# Side-chain preferences of a nanobody against a Vibrionaceae acetyltransferase

A binder at this site on a Vibrionaceae acetyltransferase must accommodate mixed chemistry: a helix displaying leucine and methionine lies among tyrosines, carboxylates and basic side chains. The problem is to cover the nonpolar surface without stranding a charge or crowding a neighbor. All structures and effects described here are computed, and none comes from a binding measurement.

Target sequence: MNFTITTSNLILRDFTPSDVKHYVYQCQDPKYQRYYNEEDCSIEKSTLLANMFIEQALESPRTQYHLAIQCKFSGHYLGLAALRLEPKNQASIGCGLARNRQGKGVAEEAMLALVNYGFNQLDVKRVYAETLSSNKAAIRLCKRVGMSIDCERTNDRFFKDKWWTTTVLHMTR

Starting nanobody: DVQLQASGGGSVQAGGSLRLSCVASQNLTRFILVGWYRQVPGSQRERVALIRLSTITYAGSVEGRFTISRDNAKNSIYLQMNNLKPEDSAVYYCRAEAERSYWGQGTQVTVSS

Predicted complex (target, then binder):
Amino acid sequence: MNFTITTSNLILRDFTPSDVKHYVYQCQDPKYQRYYNEEDCSIEKSTLLANMFIEQALESPRTQYHLAIQCKFSGHYLGLAALRLEPKNQASIGCGLARNRQGKGVAEEAMLALVNYGFNQLDVKRVYAETLSSNKAAIRLCKRVGMSIDCERTNDRFFKDKWWTTTVLHMTR
Amino acid sequence: DVQLQASGGGSVQAGGSLRLSCVASQNLTRFILVGWYRQVPGSQRERVALIRLSTITYAGSVEGRFTISRDNAKNSIYLQMNNLKPEDSAVYYCRAEAERSYWGQGTQVTVSS
């Protein structure tokens, strides 16, 4: 039995072996890699991550929701939506879209569905997202989902020969 | 955010033992890799011991003397270091890897001859 969340235009579902190649291709996209260390985008690592997403879906109790975003109508893989449970009734969330599958509103619809699932079904009290402060599109996306800026961590990470600041956005219920 | 807190370092005579601990703020099942690295001043951080999914690997210089393990219930990664040598003196860092690498703050190990 596969876990699913169905929305107006999307099905969020467990990763399957056929999704591995799509996730690897997504991680190879230069637009995706703009905000990541090059080592974190390798074929080997993205393959290991995708296989781990499949294994995490079988854990009981489940704490890691790395879900494939599927177009309800075409069946195409559109990306990854993630919710990861943490102590103190909080969860981190994330989203990444497949190359050439960046239709308007896909990430927003997926993130909102997963946030609501966390609050309503998983007893989550706080969800948060982290992104580089220079990634203004991701910050706007989080705000459209209903999040507000919680804090910034100045000079948080070093890669691509520079220091990056991290913005943390959150919402509570 | 993933936070890793390393502890258990200290000073010991050559031939002695120490056990390092690293507590993660999240479930270890999130990570494709957990492990230990070490660094002496002026050198690159080097691999000591890794658990990548189910596979364990060691640096040749520590094999047979060091044992890495983990306890998923306690979100903890351990390094048992036996028969310590002065060349094992370093700051030891734990690492956990998922979409990116997360590093602990380090714990100093000093082995006197």
């Amino acid at each position: 039995m596969n876990f699913t969340i169905t929305t107006s235009n999307l099905i969020l579902r467990d990763f399957t072996p056929s999704d591995v190649k799509h996730y690897v291709y997504q991680c190879q996209d230069p637009k995706y890699q703009r905000y990541y260390n090059e080592e974190d985008c390798s074929i080997e690592k993205s393959t290991l991550l995708a296989n781990m997403f499949i294994e995490q879906a079988l854990e009981s109790p489940r704490t890691q929701y790395h879900l494939a975003i599927q177009c309800k109508f075409s069946g195409h893989y559109l990306g990854l939506a993630a919710l990861r449970l943490e102590p103190k009734n909080q969860a981190s969330i994330g989203c990444g879209l497949a190359r050439n599958r960046q239709g308007k509103g896909v990430a927003e619809e997926a993130m909102l569905a997963l946030v609501n699932y966390g609050f309503n079904q998983l007893d989550v009290k706080r969800v948060y997202a982290e992104t580089l402060s220079s990634n203004k599109a991701a910050i706007r996306l989080c705000k459209r989902v209903g999040m507000s800026i919680d804090c910034e961590r100045t000079n948080d990470r070093f890669f691509k020969d520079k220091w990056w600041t991290t913005t943390v956005l959150h919402m509570t219920r | 955010d993933v936070q890793l807190q390393a502890s258990g370092g200290g000073s010991v005579q050559a031939g002695g033992s120490l056990r390092l601990s690293c507590v993660a703020s999240q479930n270890l099942t999130r990570f494709i890799l957990v492990g230990w690295y070490r660094q002496v001043p002026g050198s690159q951080r080097e691999r000591v011991a890794l658990i990548r999914l189910s596979t364990i690997t060691y640096a040749g210089s520590v094999e047979g003397r060091f044992t890495i393990s983990r306890d998923n219930a306690k979100n903890s990664i351990y390094l048992q270091m036996n028969n310590l040598k002065p060349e094992d003196s370093a700051v030891y860092y734990c690492r956990a890897e998922a979409e990116r690498s997360y590093w602990g703050q380090g714990t100093q190990v000093t082995v006197s001859s």

Residues are numbered sequentially along each chain, without an antibody numbering scheme. Each design makes one edit to the template, the best binder so far.

## 1. S101D

Binder S101, in CDR3, only grazes target D40. With aspartate here, the variant is predicted to bind as strongly as the template. D101 remains at the margin of D40, perhaps too loosely engaged for the like charges to matter. The edit is not kept.

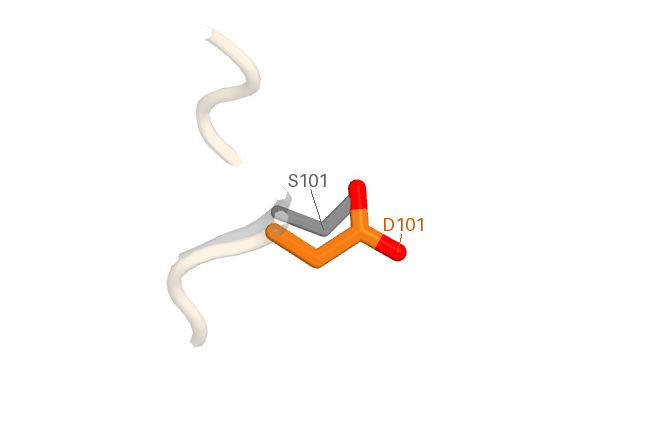
S101D, with no target residue near enough to draw; close-ups show the old side chain in gray, the new one in orange and target residues in blue. In every panel, a dashed line is a polar contact in that particular model; the discussion ignores those that don't recur across predictions.

## 2. N27R

Binder N27, in CDR1, hydrogen-bonds to target T63. The N27R variant probably binds about equally well, according to the prediction. Arginine rests against T63 without the hydrogen bond, and binder R52 gains a salt bridge to target E44. These changes may offset one another, and N27 stays.

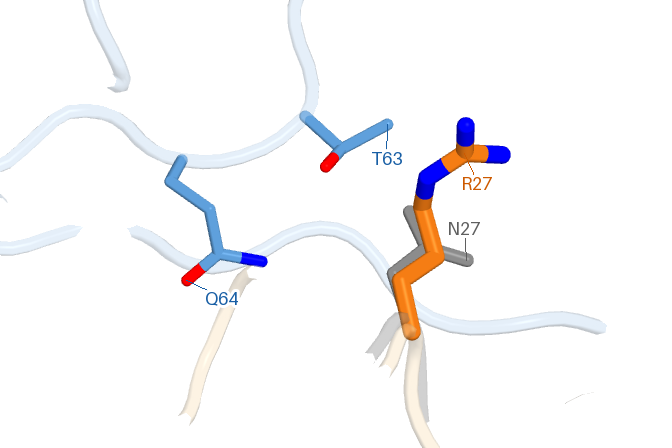
N27R beside target T63 and Q64.

## 3. F31D

Binder F31, in CDR1, makes only glancing contact with target M52. The F31D variant is predicted to bind worse and is set aside. It has no reliable modelled pose, so its contacts cannot be read. One possibility is that the aromatic ring supports the shape of CDR1.

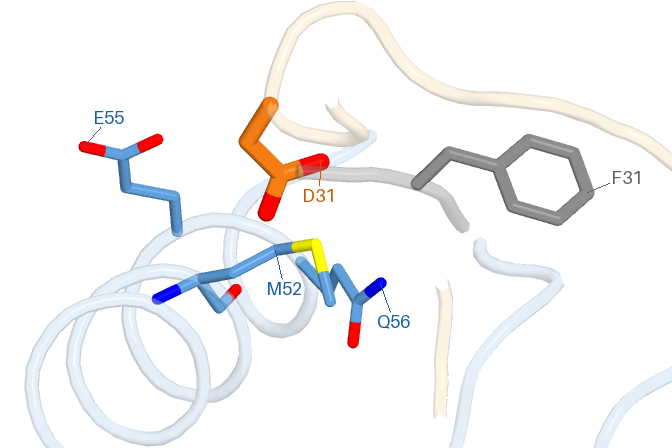
F31D, laid onto the earlier design's pose, with target M52, E55 and Q56.

## 4. F31N

The same phenylalanine, at the edge of target M52, now becomes a neutral amide. With F31N, the binder is expected to bind far less avidly, and F31 remains. The pose is again uncertain. Because both polar replacements fare poorly, loss of the ring is a likelier cause than added charge.

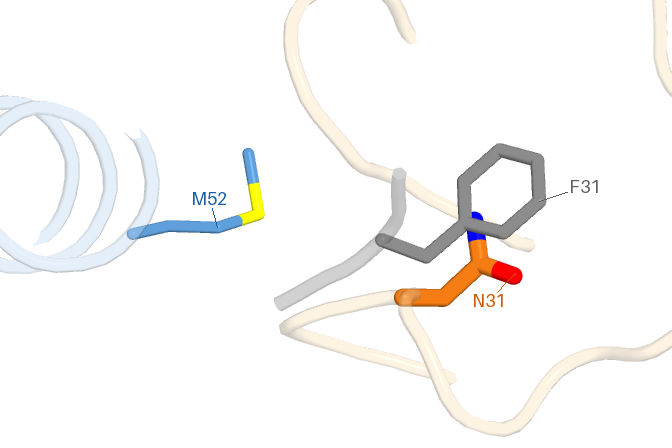
F31N near target M52.

## 5. E97Q

Binder E97, in CDR3, lies against target K45 and forms a salt bridge with it, while also sitting near the like-charged D40. The predicted effect of E97Q on binding is strongly unfavorable, and E97 is retained. No dependable pose emerges. Glutamine preserves size but removes charge, suggesting that attraction to K45 outweighs any repulsion from D40.

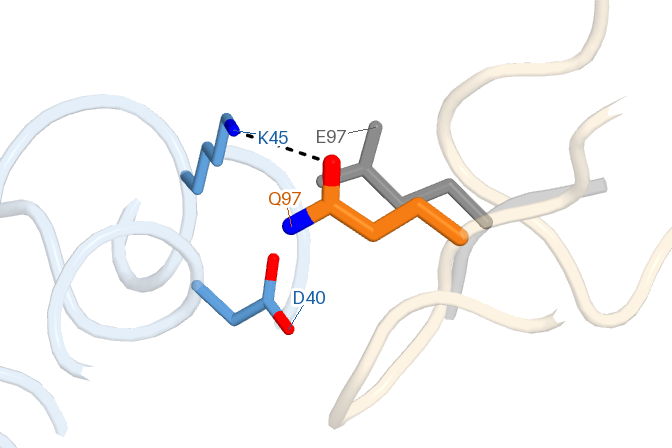
E97Q with target D40 and K45.

## 6. I32W

Binder I32, in CDR1, covers K45, L48, L49 and M52 on a target helix. I32W is predicted to leave the binder about as potent at binding as the template. Tryptophan covers the same residues, but the backbone hydrogen bond from binder A98 to target K45 disappears. Extra bulk seems to offer no net benefit, so the edit is dropped.

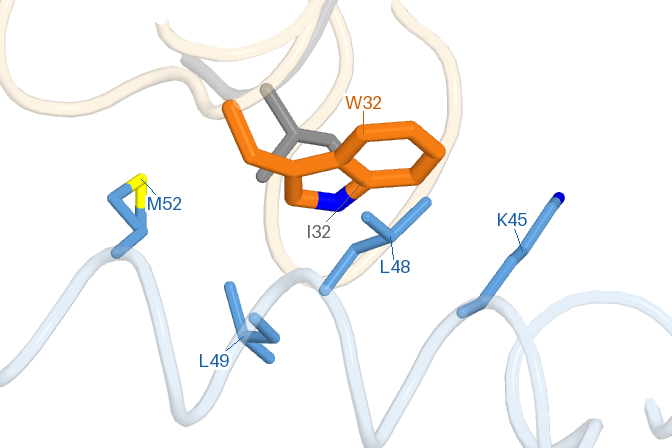
I32W against target K45, L48, L49 and M52.

## 7. A98V

Binder A98, in CDR3, hydrogen-bonds to target K45 through its backbone. The valine variant is computed to bind less strongly than the template and is discarded. The hydrogen bond persists, and binder L53 gains contact with target M52, so the contacts do not explain the decline. A branched side chain may fit this loop poorly.

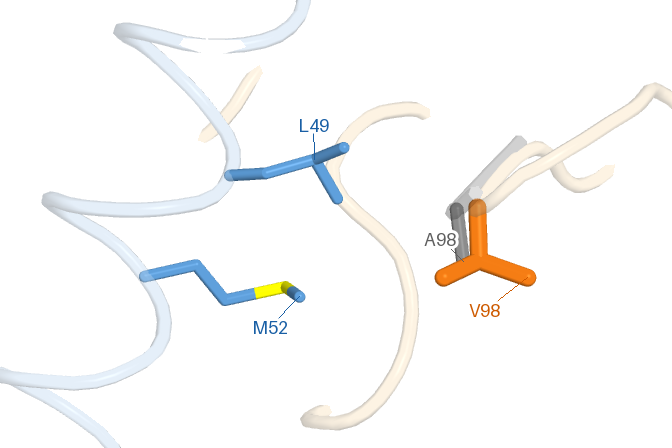
A98V near target L49 and M52.

## 8. E99I

Binder E99, in CDR3, only brushes target D40, K45 and L49. The E99I variant is predicted to bind far better and becomes the template.

Isoleucine nestles against target Y36 and L49, and its backbone hydrogen-bonds to K45. Nearby, binder R95 gains a salt bridge to target E39, while binder R100 meets target Y36 and hydrogen-bonds to the Y35 backbone. In CDR1, N27 loses its bond to target T63, and T29 loses its hold on target E59. Removing a carboxylate from largely nonpolar surroundings plausibly lets CDR3 settle more closely.

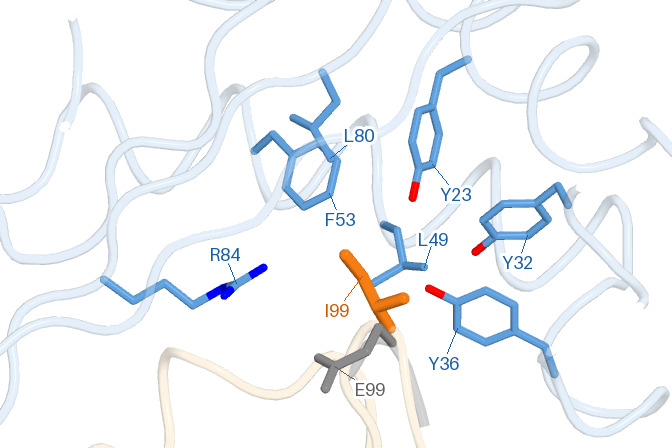
E99I among target Y23, Y32, Y36, L49, F53, L80 and R84.

## 9. A98S

In the new template, binder A98 still makes its backbone hydrogen bond to target K45. The A98S variant is modelled to bind about as well and is not adopted. Serine preserves that bond and adds no contact. Together with the valine result, this suggests that the position suits a small side chain, polar or not.

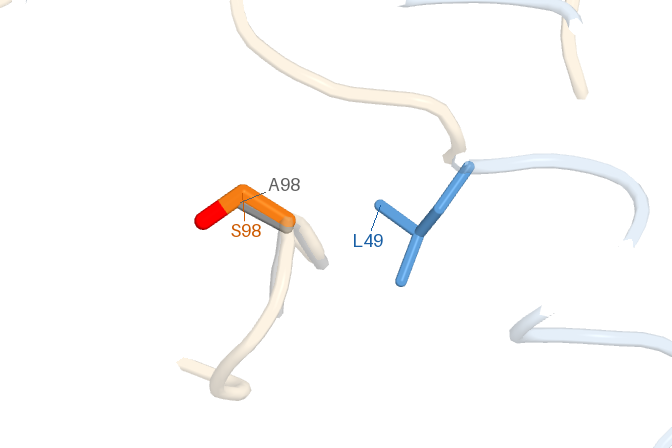
A98S near target L49.

## 10. R100P

Binder R100, in CDR3, hydrogen-bonds to the backbone of target Y35 and lies along Y36 and R157, despite sharing the latter's charge. With R100P, the binder is predicted to bind far less avidly, so arginine stays.

Proline scarcely reaches target D40 and R157. Binder R95, I99 and S101 lose their polar links to target E39, K45 and D40, respectively. Binder T29 regains target E59 and I99 touches D40, apparently without compensating. Proline likely both removes a useful side chain and distorts CDR3.

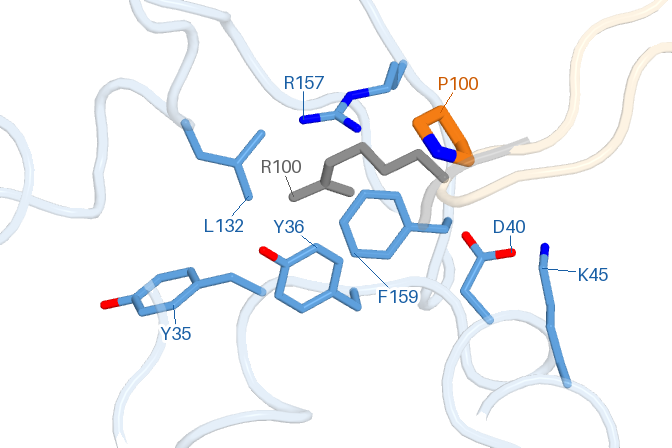
R100P with target Y35, Y36, D40, K45 and R157.

## 11. S101H

Binder S101 now hydrogen-bonds to target D40 and, through its backbone, to R157. The predicted effect of S101H on binding is favorable, and this design becomes the template. Histidine keeps both bonds and also lies against target N37, E39 and D40. Its ring probably covers more of this acidic stretch than serine can while still offering a hydrogen-bond donor.

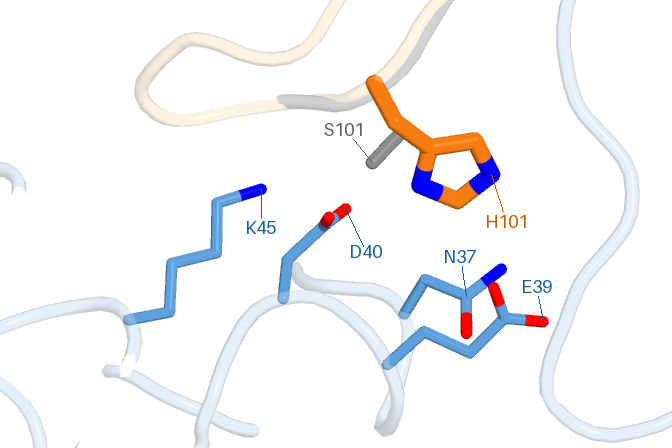
S101H against target N37, E39, D40 and K45.

## 12. I32V

Binder I32 still spans target K45, L48, L49 and M52. I32V is predicted to render the binder more potent at binding, and it joins E99I and S101H in the template.

Valine keeps L48, L49 and M52 but releases K45. Binder E97 now lies against that lysine, although it also approaches target D40. The shorter side chain may leave more room for this charge pair. Tryptophan was tolerated in an earlier template, so there appears to be no strict size limit.

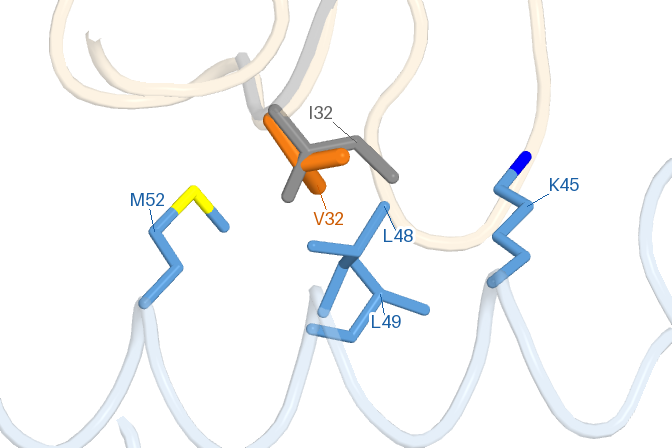
I32V beside target K45, L48, L49 and M52.

## 13. R30Q

Binder R30, in CDR1, rests on target Q64 and the like-charged R84, and forms a salt bridge with E86. The glutamine variant is predicted to bind less strongly than the template and is not kept. Q30 only skims target M52, Q56 and Q64, and the bond from binder N27 to target T63, which had returned in the template, is lost. Arginine's reach and charge probably secure CDR1 against these target strands.

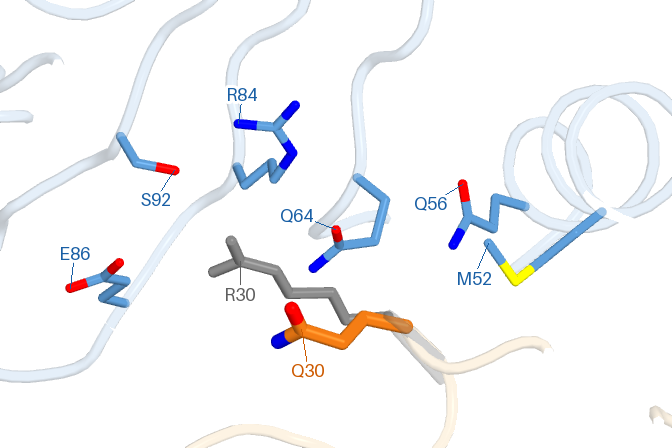
R30Q with target M52, Q56, Q64, R84 and E86.

## 14. R100Y

Binder R100 continues to bond to the target Y35 backbone while lying on Y36 and R157. The R100Y variant probably binds worse, by prediction, and the template stands. Tyrosine preserves contact with Y36 and R157 and removes the like-charge pairing, but it misses the Y35 hydrogen bond. Proline also lacks that bond, which suggests that it is part of arginine's value.

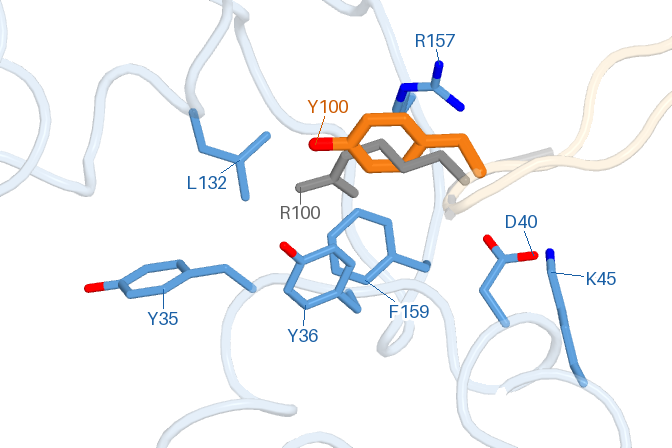
R100Y with target Y35, Y36, D40, K45 and R157.

## 15. I99Q

Binder I99 contacts target Y36, L49 and F53, with a backbone hydrogen bond to K45. The I99Q variant is predicted to bind about as well, and isoleucine is retained.

Glutamine trades these contacts for a hydrogen bond to target Y23. Binder N27 gains a bond to the target L85 backbone, while binder R30 loses target Q64 and E86. Since glutamine resembles the original glutamate in shape, the earlier gain may owe more to removing charge than to isoleucine's particular fit.

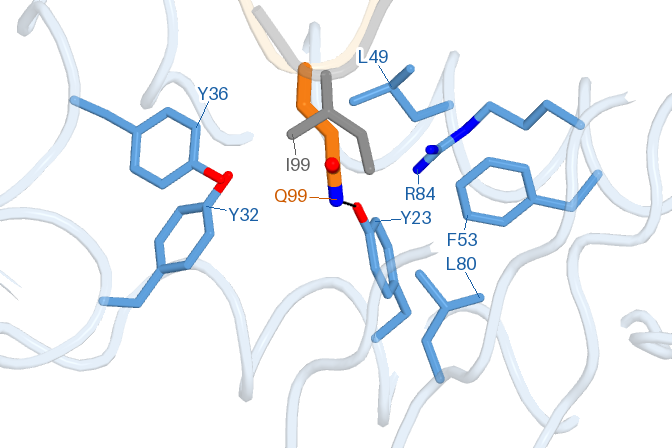
I99Q among target Y23, Y32, Y36, L49, F53, L80 and R84.

## 16. T29I

Binder T29, in CDR1, touches and hydrogen-bonds to target E59, and its backbone bonds to Q56. With T29I, the binder is expected to bind less avidly, so threonine stays. Isoleucine keeps the backbone bond and contacts target E59 and Q64, but it has no hydroxyl to offer the carboxylate. Binder N27 also loses target T63, and R30 loses Q64. This polar edge seems to suit a small hydrogen-bond donor.

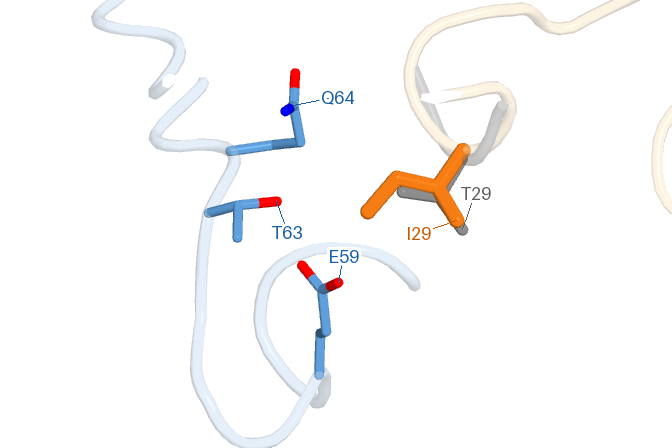
T29I near target E59, T63 and Q64.

## 17. Y102L

Binder Y102, at the end of CDR3, has only slight contact with target R157. The predicted effect of Y102L on binding is unfavorable, and the edit is not kept. Leucine makes no persistent target contact, and the distant bond between binder N27 and target T63 is lost. Direct contacts explain little here; tyrosine may help support the binder's loops.

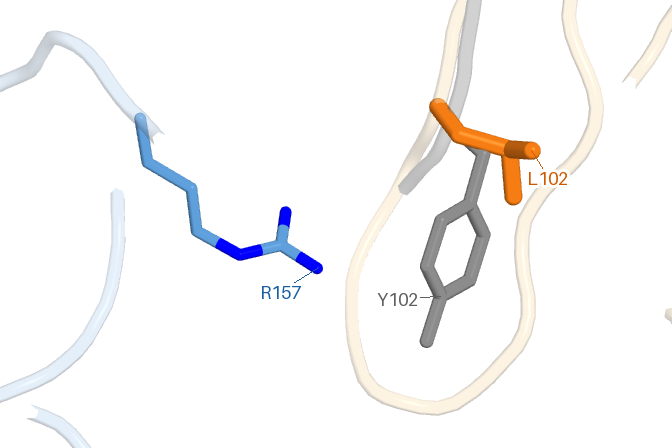
Y102L near target R157.

## The resulting binder

The best overall is design 12, which carries I32V, E99I and S101H. It is predicted to bind far better than the starting nanobody, and its interface is modelled with confidence.

Final sequence: DVQLQASGGGSVQAGGSLRLSCVASQNLTRFVLVGWYRQVPGSQRERVALIRLSTITYAGSVEGRFTISRDNAKNSIYLQMNNLKPEDSAVYYCRAEAIRHYWGQGTQVTVSS

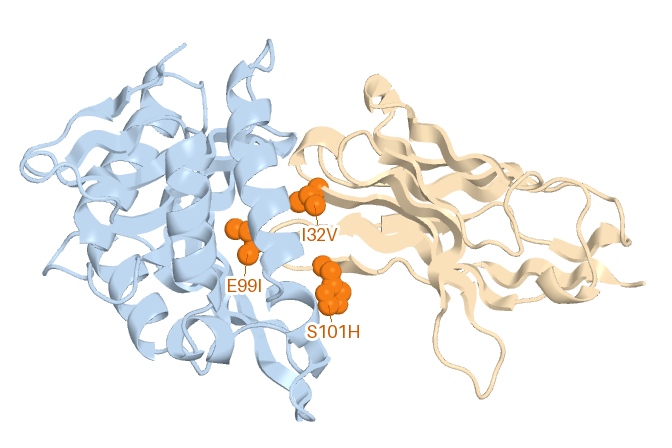
The whole final complex, with the target in pale blue, the binder in pale orange and side chains that differ from the start as orange spheres.

## What the predictions favor at this site

CDR3 carries much of the interface. The predictions favor an acid at binder position 97 for target K45, a small residue at 98, and an uncharged side chain at 99 among the target's aromatic and aliphatic residues. Arginine at 100 suits the target Y35 backbone and Y36, and histidine at 101 suits N37, E39 and D40.

In CDR1, they favor a compact nonpolar residue at 32 against target L48, L49 and M52, threonine at 29 for E59, and arginine at 30 for E86. Other modelled contacts are untested by edits: binder D1 with target Y128, E130 and R153, binder Q26 with E86, binder L53 with M52, and binder R95 with E39.

The edits to avoid are those that neutralize E97 or R30, put valine at 98, restore glutamate at 99, put proline or tyrosine at 100, or swap the hydroxyl at 29 for nonpolar bulk. The predictions also favor keeping the aromatic F31 and Y102, even though both make little contact with the target.